Engineer: The target is a phospholipid/glycerol acyltransferase domain-containing protein from Actinomycetaceae.

Target sequence: MAFRSAAARIFRACSRWTFVHEPIAPKTILIGAPHSSNWDGIYDIVAFWSYGRSMKFLVKNSLVQAPVLGAIVRAVGGISVDRNHPSGIVGSLLEQAERSEEFCVALAPEGTRKDVQYWKSGFYRMGLAGRLPITLGFIDSRTKTYGWWKHLYLSGDVEADMDILRDFYRDFVGKNGIKRSVPRLRAEDDAAARAHLLDGIDLDEARAFAIRMNRETGGVGITE

Starting nanobody, numbered sequentially along the chain: QVQLVESGGGMVQPGGSLRLSCAASGFTFSKHEMSWVRRAPGKGPEWVSYINERGSTTDYADSVKGRFTISRDNAKNTLYLQMNSLKPEDTALYYCARYPEYNKGKGRFIWGQGTQVTVSS

Computed backbone of the complex, before any changes:
């Protein structure tokens, strides 16, 4: 904590951008609208360290295994993933969340440059299956403001949930003025992807839970 | 015209107290979450405190917790920051920041010009 807090203070002194936020749940998944640059991810990490909570974020295994760079990545909360087994990683992270009083993982849901049409669905699966709120991270270059503001509990109605995300992110602009991609999951357009995403989910129970929690916590997800 | 005007800054010795005010106009104050942010000389902005629309939920940076108290009076369209046990490291330009309106999901974060607080022995 002391190292991360000190590093965050130094970075903020240099950046001139304003961190703003609302309180977040003890267990949450933070999504940042990624990240026209690696700098957007750095702002998310600095914001979380400044808030005094530890954050886990997923990085490529090659970064974690590098001698010097890997030590740095691990020190700032990076954990490696096996990109070939995303469902196994989700299950592992959900088990970790169950055992902890606090669980904060940051995800960049936008796809690679090769697949810019769809967001990755891992955040959706974790939030739905784990009954964890999604905290909405943002960067707005117009006002030089970053942080997080608002959350939602996912209902399993993928289109309705993603409409809320599309509305939230419509007006934010990443660093360097580049607009963020439109949030969209393949599960919205492909029945097999939807079945896979929702596998094992009791949709009536998930919807009822999301409505209750959004009402109770002031989340921006569905409430009816 | 949307406007936030901070006041109440000044010079104070270590251990002293000040109360900052932020007068809001041109919008429905009670529909917006608010924060205080400060900027020390030669440094970037630092979030200080948060308050929700009704004033029922607050939060503080670790560096000020227990010493500062955020509050609001929605009838007077005013946000406050009570600062006690002030330290030299609290020296900064303090401004209030308005969050966008909750139910619209749009609009911008807005802040004023700030009020200077100087803590020196």
């Amino acid at each position: 904590m002391a190292f991360r807090s000190a590093a965050a203070r130094i970075f903020r002194a240099c950046s001139r951008w304003t961190f703003v936020h609302e309180p977040i749940a003890p267990k949450t998944i933070l999504i940042g609208a990624p990240h026209s640059s690696n700098w957007d991810g750095i702002y998310d990490i600095v914001a979380f360290w400044s808030y005094g909570r530890s954050m886990k974020f997923l990085v490529k295994n090659s970064l974690v295994q590098a001698p010097v760079l890997g030590a740095i990545v691990r020190a700032v909360g990076g954990i490696s993933v096996d990109r070939n087994h995303p469902s196994g990683i989700v299950g592992s992270l959900l088990e970790q969340a169950e055992r902890s009083e606090e669980f904060c993982v940051a995800l960049a849901p936008e796809g690679t440059r090769k697949d810019v049409q769809y967001w990755k669905s891992g955040f959706y699966r974790m939030g739905l299956a784990g009954r964890l709120p999604i905290t909405l991270g943002f960067i707005d270059s117009r006002t030089k403001t970053y942080g997080w503001w608002k959350h939602l509990y996912l209902s399993g109605d993928v289109e309705a949930d993603m409409d809320i995300l599309r509305d939230f992110y419509r007006d934010f602009v990443g660093k360097n003025g580049i607009k963020r991609s439109v949030p969209r999951l393949r599960a919205e357009d492909d029945a097999a992807a939807r079945a896979h995403l929702l596998d094992g989910i009791d949709l009536d129970e998930a919807r009822a839970f999301a409505i209750r929690m959004n009402r109770e916590t002031g989340g921006v997800g569905i409430t009816e | 015209q949307v406007q936030l005007v901070e006041s109440g800054g000044g010079m104070v010795q270590p251990g002293g107290s000040l109360r900052l005010s932020c007068a809001a106009s041109g919008f429905t104050f009670s529909k917006h979450e608010m924060s205080w942010v400060r900027r020390a000389p030669g440094k970037g902005p630092e979030w200080v405190s948060y308050i929700n629309e009704r004033g029922s939920t607050t939060d503080y940076a670790d560096s000020v917790k227990g010493r500062f108290t955020i509050s609001r009076d929605n009838a007077k369209n005013t946000l406050y920051l009570q600062m006690n046990s002030l330290k030299p490291e609290d020296t900064a330009l303090y401004y209030c920041a308005r969050y966008p309106e909750y139910n619209k999901g749009k609009g911008r974060f807005i802040w004023g010009q700030g009020t200077q607080v100087t803590v020196s022995s």

Analyst: However plausible they seem, the structures and binding effects here are all computed, not measured.

Engineer: What does R108W in CDR3 do?

Analyst: It is predicted to be neutral. The binder's Arg108 lies against the target's Arg142, and tryptophan keeps that contact without the like charge. The binder's Tyr50 also gains a hydrogen bond to target Glu22. Neither change brings a net benefit, so the starting design remains the template, the best design so far on which each step builds.

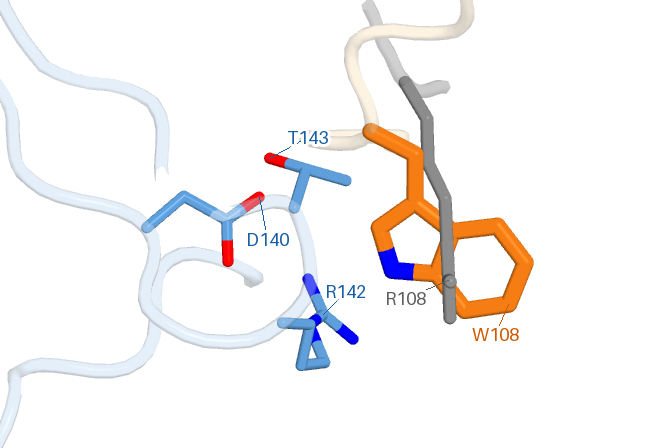
R108W near target Asp140, Arg142 and Thr143, with the old side chain gray, the new one orange and target residues blue. Each close-up shows one of several predicted models, with close polar atoms joined by dashes; a bond that most other predictions lack is treated as absent in the text.

Engineer: And K104R, in the same loop?

Analyst: Predicted binding is about the same. Lysine only grazes the target's Asp167, and arginine brushes its Arg170 instead, while the binder's Trp47 picks up contact with target Tyr51. Exchanging positive residues at such a marginal contact probably matters little. The template stays.

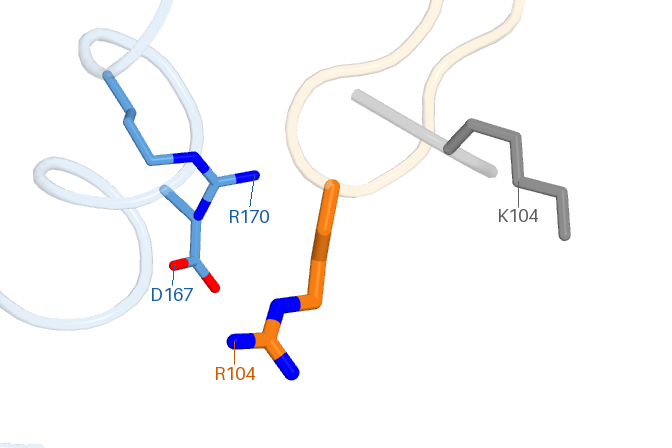
K104R near target Asp167 and Arg170, with the old binder laid onto the new pose.

Engineer: What about E33S in CDR1?

Analyst: The modelled interface improves greatly. The binder's Glu33 forms a salt bridge with the target's Lys150, but also sits near its negatively charged Glu22. Serine gives up the bridge, keeps a hydrogen bond to target Trp149 and rests against that residue.

The surroundings shift too. The binder's Tyr50 gains hydrogen bonds to target Glu22 and Trp149, and its Trp47 meets target Val20. Binder Pro45 and Tyr50 lose contact with target Trp17 and Pro23 respectively, and binder Tyr99 loses its hydrogen bond to the backbone of target His21. I infer that a small, uncharged side chain relieves repulsion and lets this region settle better. E33S enters the template.

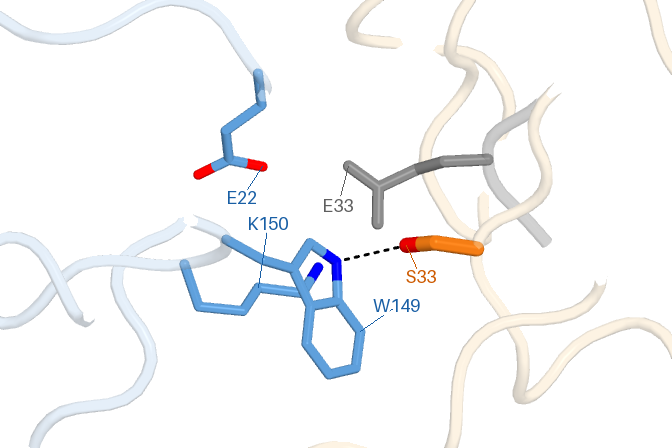
E33S beside target Glu22, Trp149 and Lys150.

Engineer: How does G105F in CDR3 fare?

Analyst: The modelled interface is no better or worse. Glycine makes a backbone-to-backbone hydrogen bond with the target's Asp167, whereas phenylalanine lies against target Trp149, Asp167, Phe168 and Val220. Binder Tyr50 and Phe109 gain contact with target Pro23 and Val20 respectively, but binder Tyr102 parts from target Trp149. The gains and losses may cancel, and the template keeps glycine.

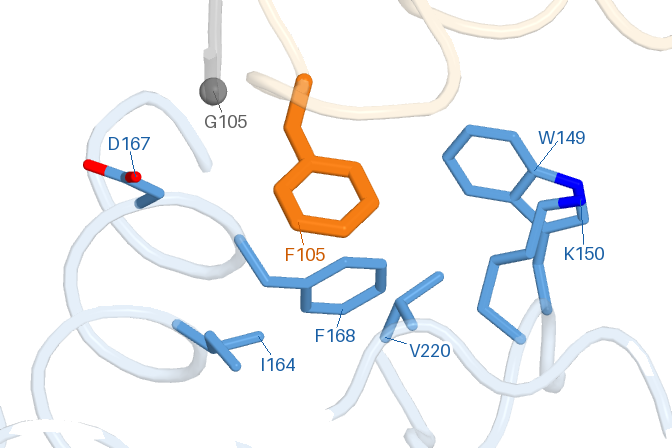
G105F among target Trp149, Asp167, Phe168 and Val220.

Engineer: What happens with F109A, further along CDR3?

Analyst: Predicted binding is far weaker. In the template, the phenyl ring sits against the target's Phe138, Thr143 and Thr145. With alanine, the binder cannot be placed reliably, so there are no new contacts to describe. A methyl group presumably cannot cover the surface that the ring does. Phe109 stays.

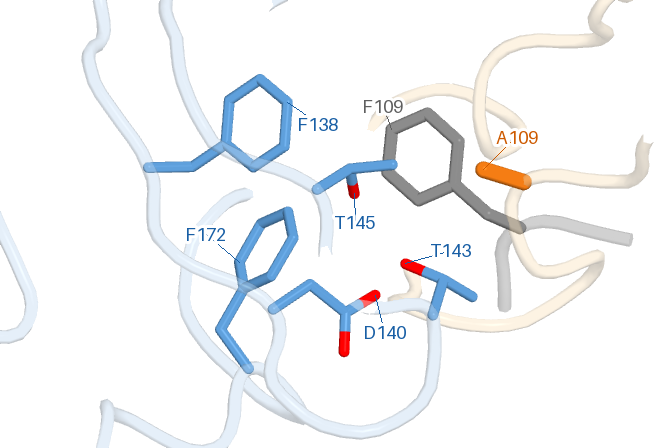
F109A with target Phe138, Thr143 and Thr145.

Engineer: And E53Q in CDR2?

Analyst: It is predicted to be strongly deleterious. The binder's Glu53 forms a salt bridge with the target's Lys150, and the glutamine variant has no dependable binding arrangement. Glutamine is nearly the same size but uncharged, which suggests that the charge matters, perhaps especially now that binder position 33 no longer pairs with that lysine. The template keeps glutamate.

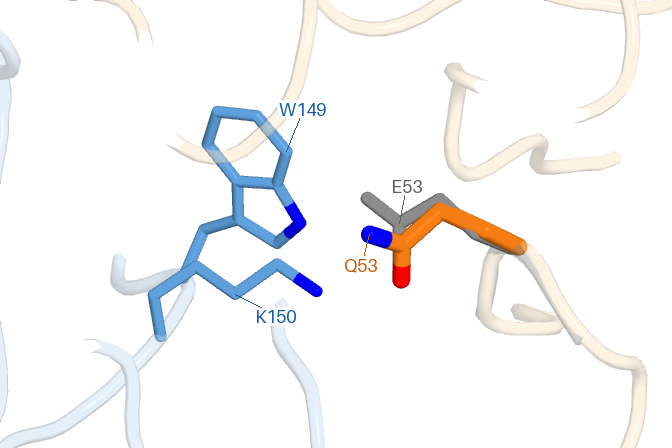
E53Q near target Trp149 and Lys150, with the variant laid onto the earlier design's pose.

Engineer: What does T57R, also in CDR2, do?

Analyst: This substitution is predicted to strengthen binding. Threonine simply rests against the target's Pro23. Arginine forms a salt bridge with target Glu22 and a hydrogen bond to the backbone of Pro23, while the binder's Trp47 gains contact with target Phe19. A long, positive hydrogen-bond donor seems well suited to a loop offering a carboxylate and backbone carbonyls. T57R is carried forward.

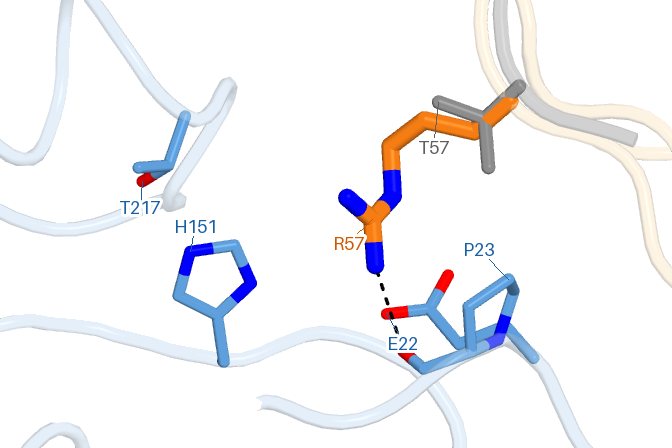
T57R near target Glu22, Pro23, His151 and Thr217.

Engineer: Back in CDR3, what about Y102S?

Analyst: The modelled interface deteriorates sharply. Tyrosine spans the target's Trp149, Lys150, Phe168 and Val220, while serine reaches only Trp149 and Lys150. Binder Trp47 also loses target Phe19, and binder Asp59 loses its hydrogen bond to target His21 and its contact with Glu22. Binder Tyr50 and Phe109 gain contact with target Pro23 and Val20, without making up the difference. The large ring probably ties this mostly hydrophobic patch together, and it stays in the template.

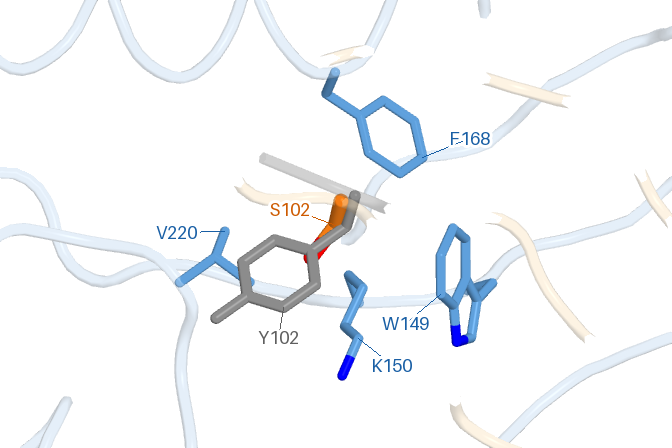
Y102S with target Trp149, Lys150, Phe168 and Val220.

Engineer: How does H32F in CDR1 turn out?

Analyst: Predicted binding is weaker. Neither histidine nor phenylalanine touches the target consistently, so the contacts do not explain it. An effect on the shape of the binder's loop is possible, but that is a guess. His32 is retained.

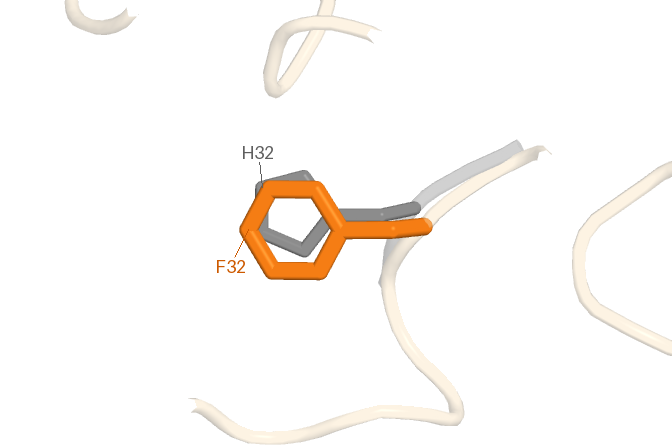
H32F, with no target residue close enough to be drawn.

Engineer: What about T58I in CDR2 together with K106R in CDR3?

Analyst: The pair is predicted to be beneficial. Binder position 58 only skims the target's Pro23 with either side chain. At position 106, lysine's faint contact with target Asp171 gives way to arginine lying against target Arg170. Despite their like charges, arginines can stack their flat ends, which may apply here. The binder's Arg57 also gains a hydrogen bond to the backbone of target Thr217, and its Arg108 settles against target Arg142. Neither substitution appears alone, so I cannot divide the credit. Both join the template.

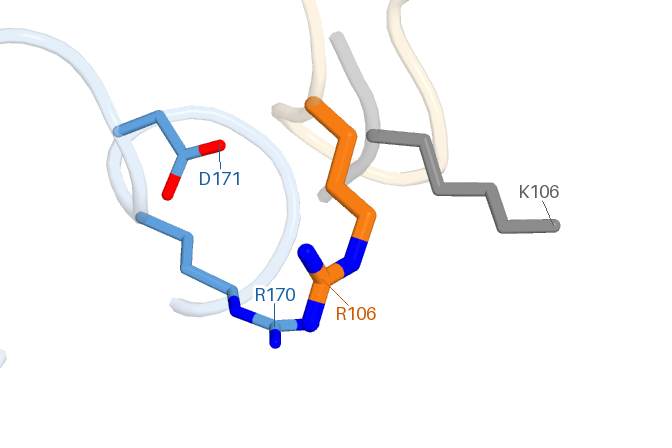
K106R beside target Arg170 and Asp171.

Engineer: Returning to CDR2, what does R57I do?

Analyst: It is predicted to weaken binding. Isoleucine touches the target's Pro23, much as the original threonine does. It cannot reproduce arginine's salt bridge to target Glu22 or its hydrogen bonds to the backbones of Pro23 and Thr217. Nonpolar contact seems a poor exchange for those, and arginine stays.

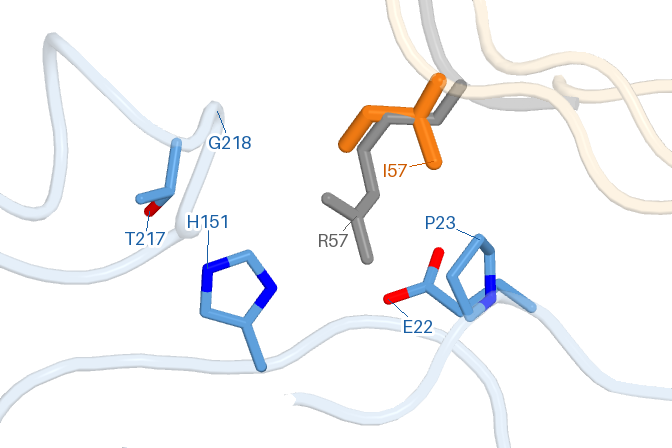
R57I near target Glu22, Pro23 and Thr217.

Engineer: And a step combining E53N in CDR2 with P100Y in CDR3?

Analyst: Predicted binding is much weaker. In the template, Glu53 pairs with the target's Lys150 and Pro100 rests against its Trp149, but the variant yields no trustworthy placement. Asparagine removes the charge, as glutamine does, while tyrosine replaces a compact, rigid residue with a bulky one. Either or both could be responsible, and neither is kept.

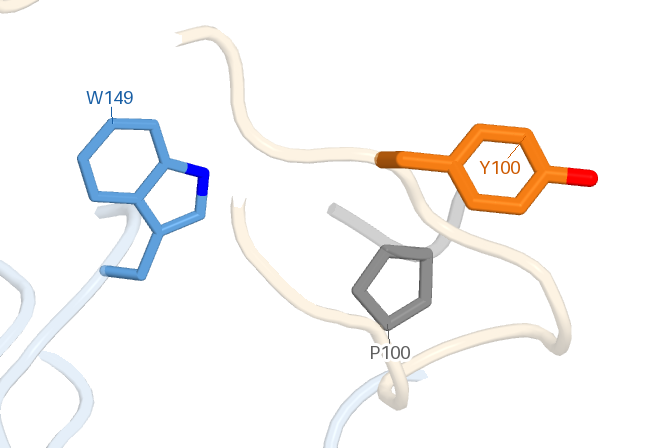
P100Y beside target Trp149.

Engineer: What about P100R on its own?

Analyst: That is predicted to be highly deleterious. Proline contacts the target's Trp149, whereas with arginine the complex is too uncertain for contacts to be assigned. Proline both fits well against aromatic rings and restricts the backbone, so it may also hold CDR3 in a useful shape. That reading is consistent with the tyrosine-containing variant too. The template is unchanged.

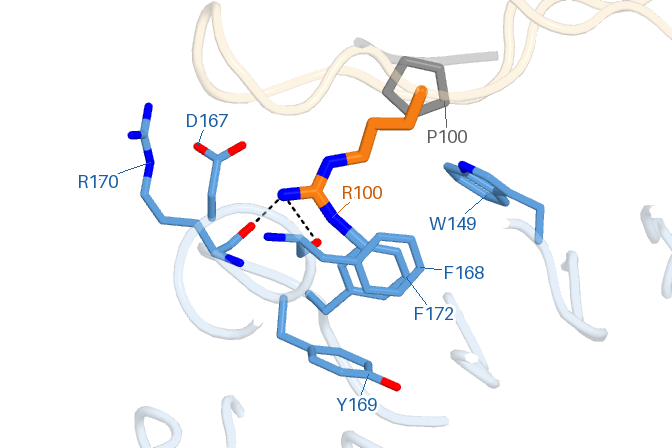
P100R with target Trp149, Asp167, Phe168 and Arg170.

Engineer: And R57H in CDR2?

Analyst: The modelled interface deteriorates greatly. Histidine touches the target's Thr217 and keeps the hydrogen bond to its backbone, but loses the salt bridge to target Glu22 and the bond to Pro23. The binder's Asp59 also loses contact with Glu22. Threonine, isoleucine and histidine all lack the salt bridge and all trail arginine, so reach and positive charge probably matter. The contacts do not settle why histidine costs more than isoleucine. Arg57 stays.

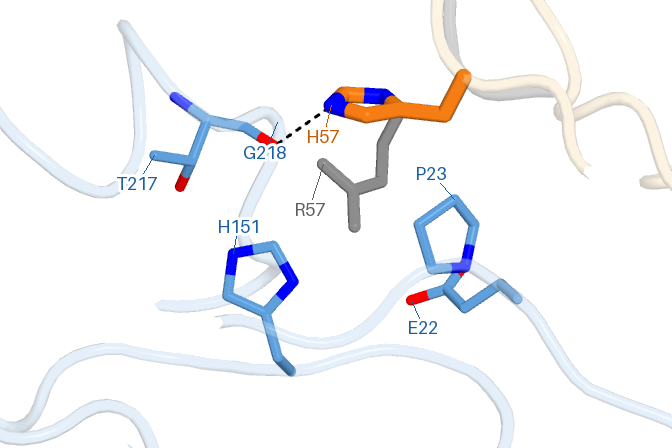
R57H near target Glu22, Pro23 and Thr217.

Engineer: Which design comes out best overall?

Analyst: The template carrying E33S, T57R, T58I and K106R. Its predicted binding is far stronger than the starting design's, and its interface is modelled with confidence.

Final sequence: QVQLVESGGGMVQPGGSLRLSCAASGFTFSKHSMSWVRRAPGKGPEWVSYINERGSRIDYADSVKGRFTISRDNAKNTLYLQMNSLKPEDTALYYCARYPEYNKGRGRFIWGQGTQVTVSS

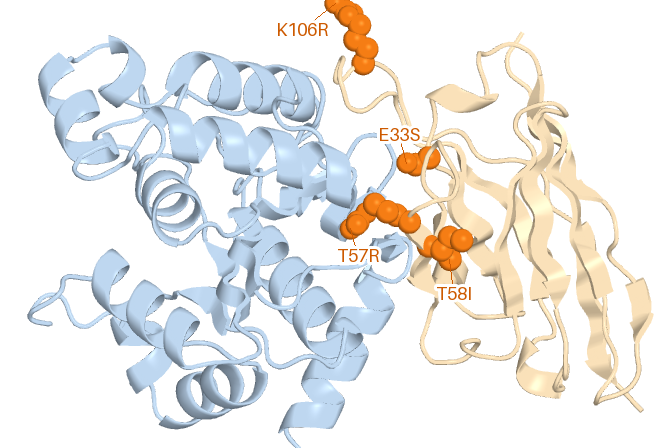
The whole final complex, with the target pale blue, the binder pale orange and side chains that differ from the start as orange spheres.

Engineer: What does this target want from a binder?

Analyst: The predictions favor ring-shaped side chains in CDR3: Pro100 against the target's Trp149, Tyr102 across its Trp149, Lys150, Phe168 and Val220, and Phe109 against its Phe138, Thr143 and Thr145. They also favor well-placed charges in CDR2, with negative Glu53 facing target Lys150 and long, positive Arg57 reaching target Glu22. At binder position 33, small, polar serine is preferred to an acid close to that same glutamate. Ile58 and Arg106 are supported only as a pair. The binder's Trp47, Tyr50, Asp59 and Tyr99 also line the modelled interface, though no step varies them.

The predictions argue against shrinking the binder's aromatics at 102 and 109, removing the charge at 53 or 57, putting a bulky residue at 100, or placing phenylalanine at 32. Extra aromatic bulk at 105 or 108 brings no predicted gain.